Client: How does a small helical binder cover a stretch of greasy side chains while also satisfying the polar groups around it? My target is a SUF system Fe-S cluster assembly regulator from an unclassified bacterium, and I start from an 81-residue minibinder.

Target: MLRVTKLTDYGITMMTHLAGIQDGTQVTAPTISEEIGLPLPTVRKILKLLTRQGLLVSTRGVAGGYCLAREAEAISLLDMIAALEGPVAVTECATGEDCQCERELNCGLRENWSVVNSLLQRTLRGYNLAQMRGTLPASPLLDFSPQPRG

Starting binder: NKKLKEMEKQLEKQLELAFELLEKLEKLRKKIREILKKAKGKYYFYYEEEYVEVEDLIKITEWFIKQVKKDLKEVKKKLKQ

Predicted structure:
């Protein structure tokens, strides 16, 4: 199921923030927490999830931290939502498996969900982190403003 | 200007896809609503969940359209300069 949760909103904000950092520069969880204005436990949870899903790399030690696993242009909105919410497939009907509703009710929704799922994935895949961050100085593509903790 | 024109083309394509998605979602919502009028027992709760999913997808798609429209407007403004 695709949901726009607060976790997803925070995760995209954190990824956009990290996309603005010099290539190869590591940033710690406390630094991200302070700069974005999110509680440290929340930031740590999201960083672990994004690292486990292959969108970030972490480095241990005093100079360690987090950075993007690949170029911002290679990280799609679909990749980020899938990492934060799970696979982007809304129902059994949308996954292309034999769905119980089609067999039992003959409701005719299978084709509709298949088309929706295909369009959803294409739409989300075509919008990447570089576009969301704004690759041109005078044309920001997306504006995720950090919220203060208070 | 070459990067700006490429970005404009990509954003226009994304907007077209997003509007097509919205149209299909609205059609799907209508079909699920008609099914809910007839659904009984466990099937009612199943289709109610699908209805909520479609409603959420419509909200996400409308948000996406707003973001892409904003960015496209900025790109077009800069291309005129």

Consultant: Binder helix 1 lies along target L109 to Q131, while helix 2 reaches the target's N-terminus, W113 and Y127. All structures and outcomes here are computed, with each edit's effect inferred from a prediction of the interface rather than measured. We compare each candidate with the template, the best design so far.

Client: What happens with E50I, D71V and K78L?

Consultant: Computed binding goes down sharply, and no reliable pose emerges. In the template, binder E50 rests against target T91 and W113, D71 hydrogen-bonds to target Y127, and K78 has no consistent partner. Valine cannot make that bond, but any of the edits could be responsible.

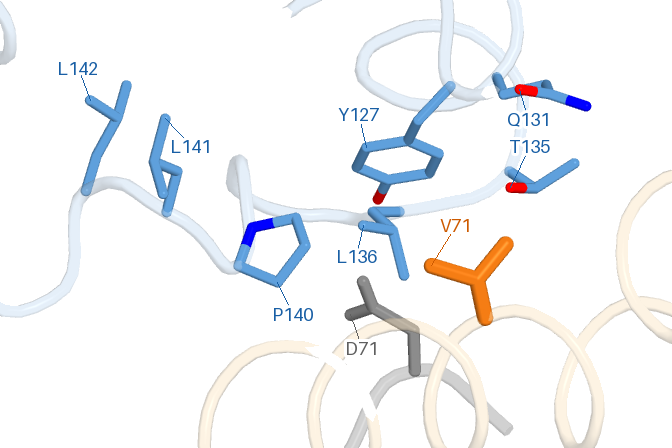
D71V near target Y127 and T135, with the old side chain gray, the new one orange and target residues blue. In every panel, a dashed line is a polar contact in that particular model; some don't hold up in repeat predictions, and the text doesn't count them.

Client: And Q14K, E53L and L57Q?

Consultant: Predicted binding is far weaker, again without a trustworthy pose. Binder Q14 normally touches target G126, E53 meets target M1 and W113, and L57 sits against target L2, V90 and W113. Putting a polar amide in that last, greasy spot is one plausible cost.

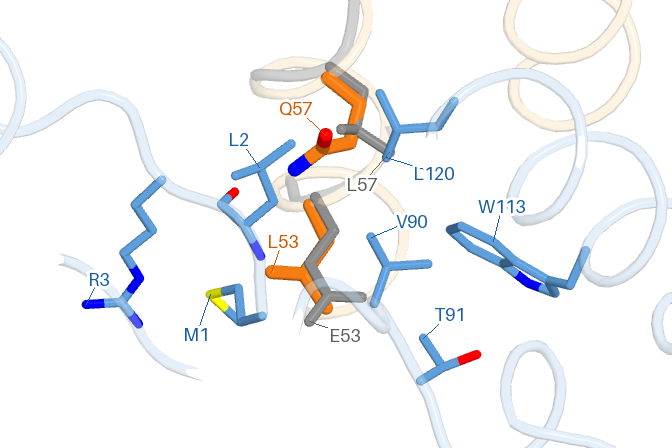
E53L and L57Q laid onto the earlier pose, near target M1, L2, V90 and W113.

Client: What about L25A with K70R?

Consultant: The pair is predicted to be neutral. Alanine keeps only a trace of leucine's contact with target V116, and R70 grazes target T135. The pose shifts and binder L57 reaches V116, perhaps compensating.

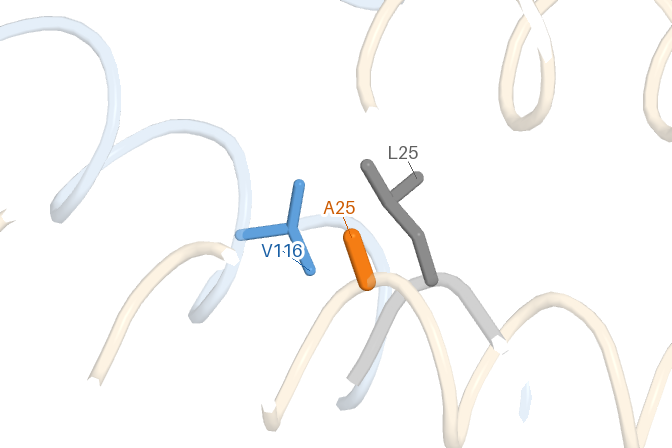
L25A beside target V116.

Client: Q14M, E50D and F64L?

Consultant: Predicted affinity is essentially unchanged. Methionine extends from target G126 to T123 and Y127, while the shorter D50 loses target T91 and L64 loses target L77. Gains and losses may cancel.

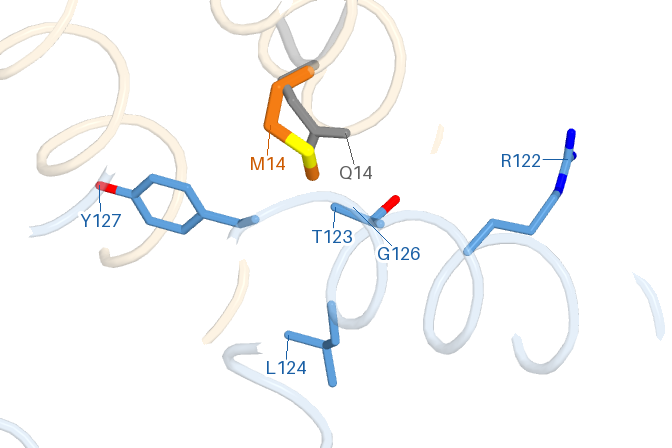
Q14M near target T123, G126 and Y127.

Client: How do E50Q, I60L and K66R fare?

Consultant: The modelled interaction gets stronger, and this becomes the template. Binder Q50 gives up target T91 but adds a hydrogen bond to target W113, suggesting that a neutral amide suits the indole. L60 trades packing on target L2 and V4 for light touches that extend to I81, L120 and L124, while R66 finds no regular partner. Binder D56 also gains a salt bridge with target R3. No single edit can claim the credit.

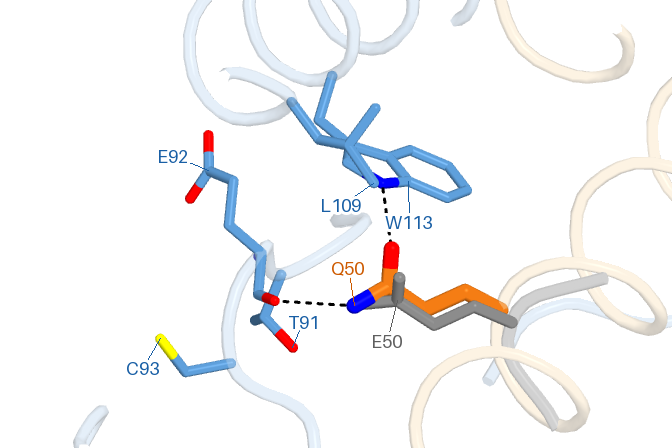
E50Q near target T91 and W113.

Client: Suppose we make K31Q and L60I?

Consultant: Computed binding goes down. Q31 still hydrogen-bonds to target N112 and touches L109, but lacks lysine's charge and its packing on N112. I60 settles on target V4 alone, so it may miss leucine's wider reach.

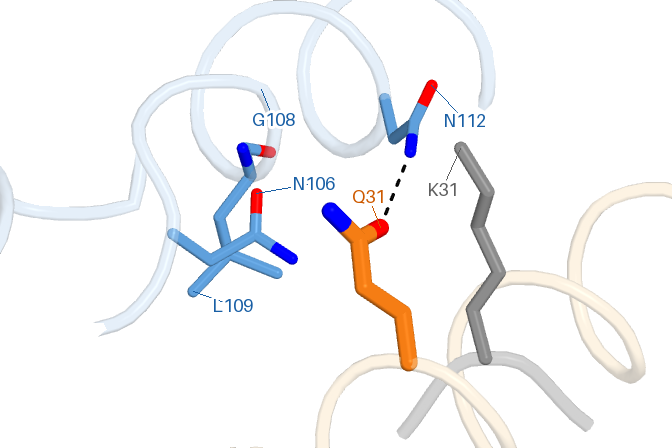
K31Q near target N106, L109 and N112.

Client: Q14D, L28M and K70R?

Consultant: Predicted affinity decreases greatly. The template's Q14 hydrogen-bonds to target Q131 and the G126 backbone, whereas the shorter aspartate only skims Y127 and Q131. M28 spreads from target W113 to L109, N112 and V116, yet binder K31 loses N112 and the salt bridge to target R3 disappears. R70 has no stable contact, so the lost polar links are likelier culprits.

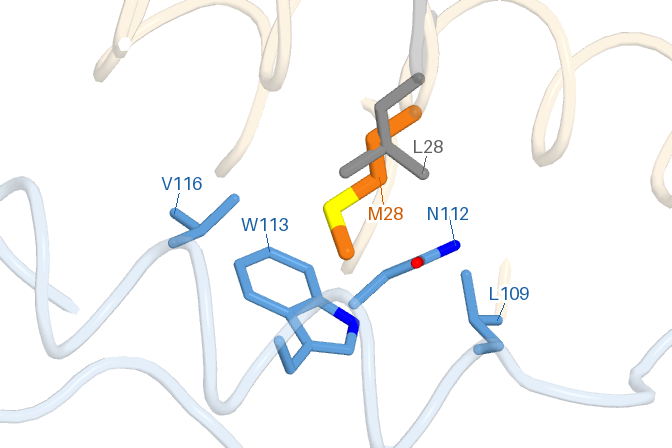
L28M among target L109, N112, W113 and V116.

Client: What do I35L and Y47I do?

Consultant: Predicted binding stays about level. L35 keeps isoleucine's partners, target C107 and L109. I47 retains target L105 and swaps C107 and L109 for C101, so this patch seems to accept different hydrophobic shapes.

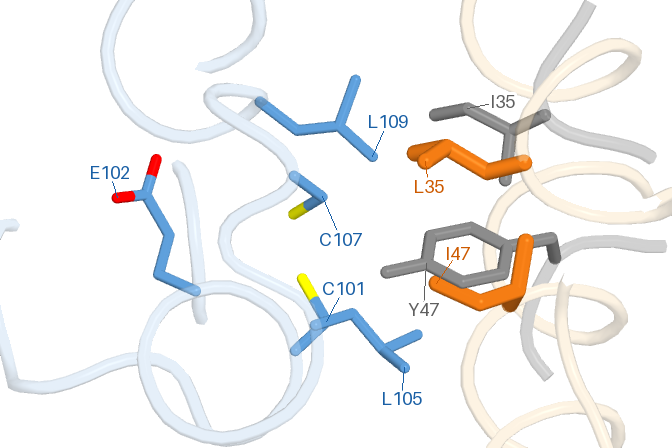
Y47I and I35L near target C101, L105, C107 and L109.

Client: And E53Q with E62R?

Consultant: Predicted affinity increases, and both edits join the template. Q53 keeps glutamate's contacts with target M1, V90 and W113 and adds a hydrogen bond to the target L2 backbone. Unlike a carboxylate, an amide can donate as well as accept, which may help here. Binder D56 also bonds to the target V4 backbone, and V52 meets target R3. R62 makes no lasting contact, though its charge could contribute.

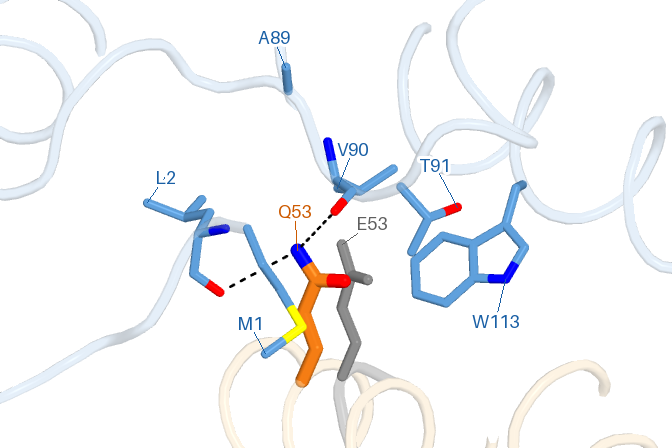
E53Q near target M1, L2, V90 and W113.

Client: How about V54A and W63F?

Consultant: Together they are predicted to be deleterious. Alanine scarcely reaches target W113, which valine sat against. F63 leaves tryptophan's partners, target L77, M132 and L141, for P140, and binder D56 lets go of target V4. Either smaller side chain could loosen helix 2.

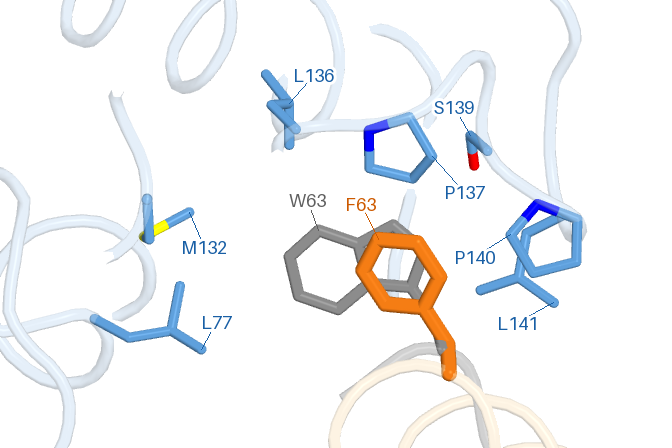
W63F near target L77, M132, P140 and L141.

Client: L17V, Y47F and L60I?

Consultant: The modelled interaction gets weaker. Valine only brushes target R122 and T123, where leucine packed, although F47 adds target C101 and C107. I60 gains target L2 but loses I81 and L124, and the salt bridge to target R3 breaks. Both returns to isoleucine accompany a predicted decline, though never as a lone edit.

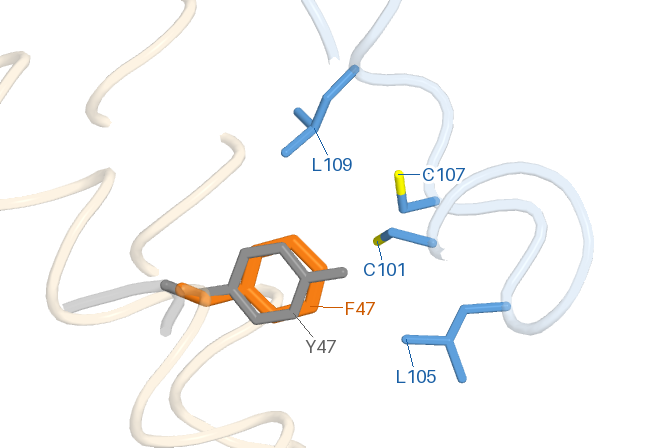
Y47F beside target C101, L105, C107 and L109.

Client: What comes of Q67M and D71Q?

Consultant: Computed binding hardly moves. M67 keeps target Y127 and adds L136. Q71 preserves aspartate's hydrogen bond to Y127 and adds bonds to target T135 and the Q131 backbone. The contacts don't explain why nothing is gained.

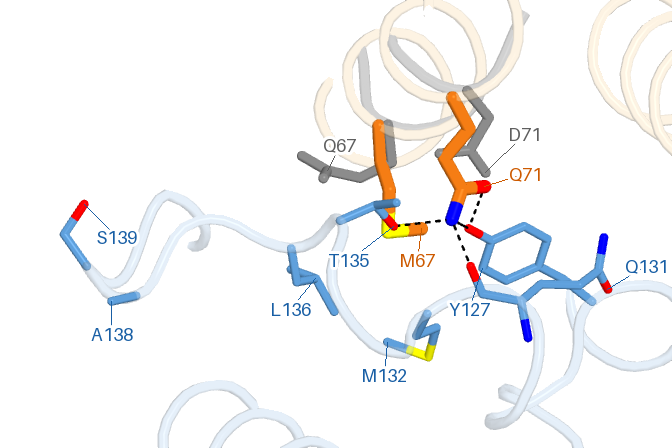
D71Q and Q67M near target Y127, Q131, T135 and L136.

Client: L21I, L28A and L57I?

Consultant: These are predicted to be strongly deleterious. I21 loses target V116, and A28 loses target N112, while I57 adds target L2 and V90. Binder K31 and I35 also part from target N112 and L109, respectively, suggesting that helix 1 sits less well.

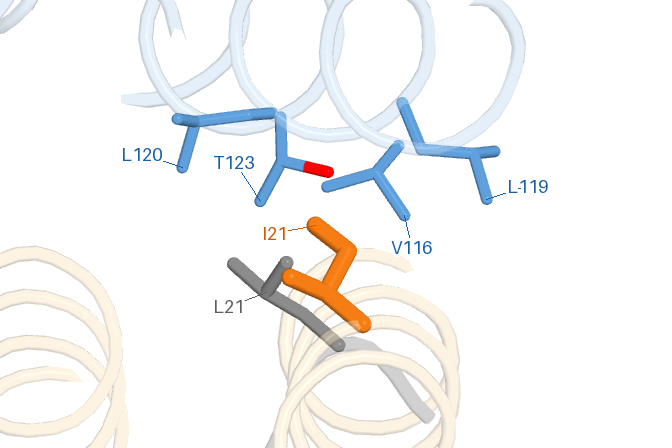
L21I near target V116, L119, L120 and T123.

Client: L21D, L25R and Y47K?

Consultant: Predicted affinity decreases steeply, with no dependable pose. In the template, binder L21 nestles among target V116, L119, L120 and T123, L25 meets V116, and Y47 covers target L105 and L109. Burying charges against these patches probably costs too much desolvation.

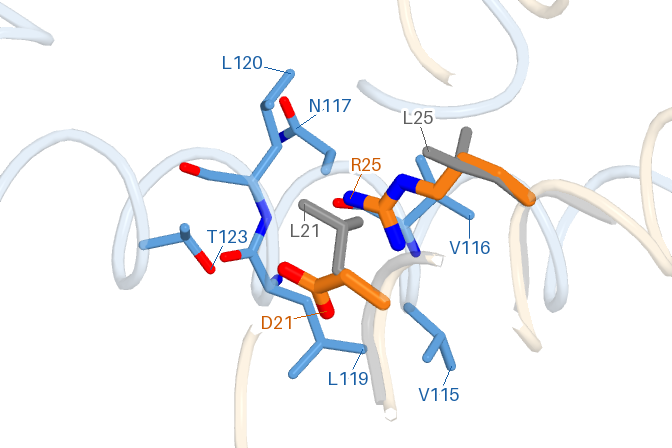
L21D and L25R laid onto the earlier pose, near target V116, L119 and L120.

Client: K31E, V52A and L60F?

Consultant: Predicted binding is weaker. E31 keeps the hydrogen bond to target N112 but loses lysine's packing there and on L109. A52 no longer reaches target R3, and F60 exchanges target V4 and I81 for L77 and F144. Binder D56 loses both its salt bridge and its backbone bond, so the hold on the target's N-terminus appears to suffer.

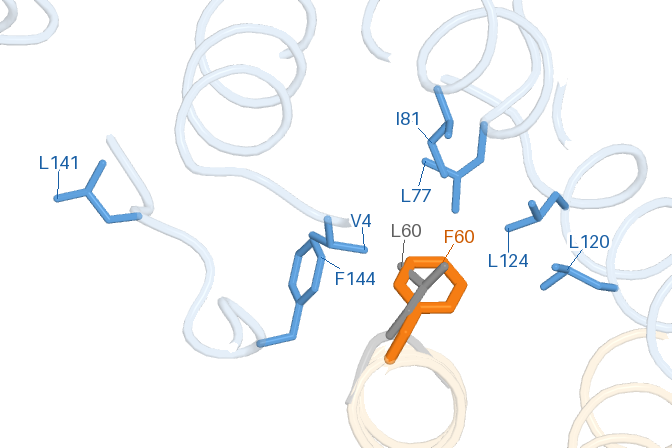
L60F among target V4, L77, I81, L124 and F144.

Client: And W63F with F64V?

Consultant: The modelled interaction is about as strong as before. F63 keeps target M132 and L141 and trades L77 for L142, while V64 only lightly touches phenylalanine's partners, target L77, T123 and Y127. W63F is tolerated here, which casts suspicion on V54A in the earlier pair, although the ring sits differently.

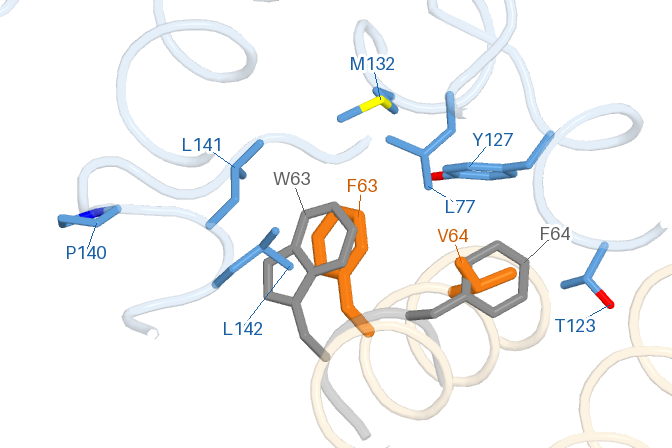
W63F and F64V near target L77, Y127, M132 and L141.

Client: Which design comes out on top?

Consultant: The template carrying E50Q, E53Q, I60L, E62R and K66R. Its interface is confidently modelled, and its predicted binding is stronger than the starting design's.

Final binder: NKKLKEMEKQLEKQLELAFELLEKLEKLRKKIREILKKAKGKYYFYYEEQYVQVEDLIKLTRWFIRQVKKDLKEVKKKLKQ

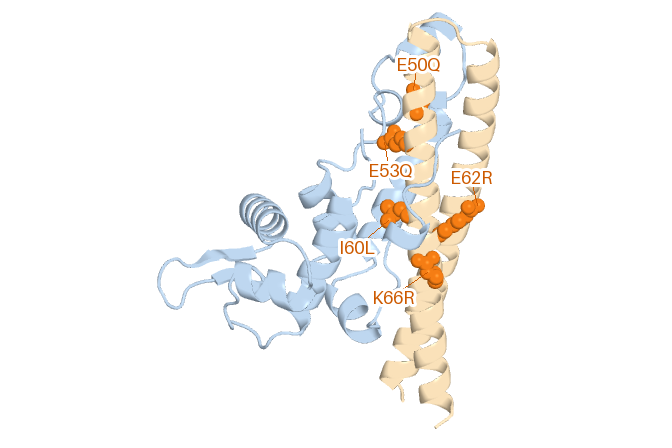
The final complex, with the target pale blue, the binder pale orange and side chains that differ from the start as orange spheres.

Client: So what does this target want?

Consultant: The predictions favor a hydrophobic core with well-placed polar partners, though edits came in groups and individual roles are inferred. On binder helix 1, they favor leucines at 17, 21 and 28 along target N112 to T123, and K31 against target L109 and N112.

On binder helix 2, they favor neutral amides at 50 and 53 for target W113 and the L2 backbone, V54 against W113, and L60 toward target V4, I81 and L124. D56 serves target R3 and V4, and position 71 seems suited to a hydrogen-bonding side chain. Binder positions 25, 35, 47, 63 and 64 tolerate some nonpolar alternatives.

The predictions argue against charges on the greasy patches, shrinking side chains at binder 17, 28 or 54, and combinations that break the polar links to target N112 and R3. Extra contacts alone do not ensure stronger predicted binding.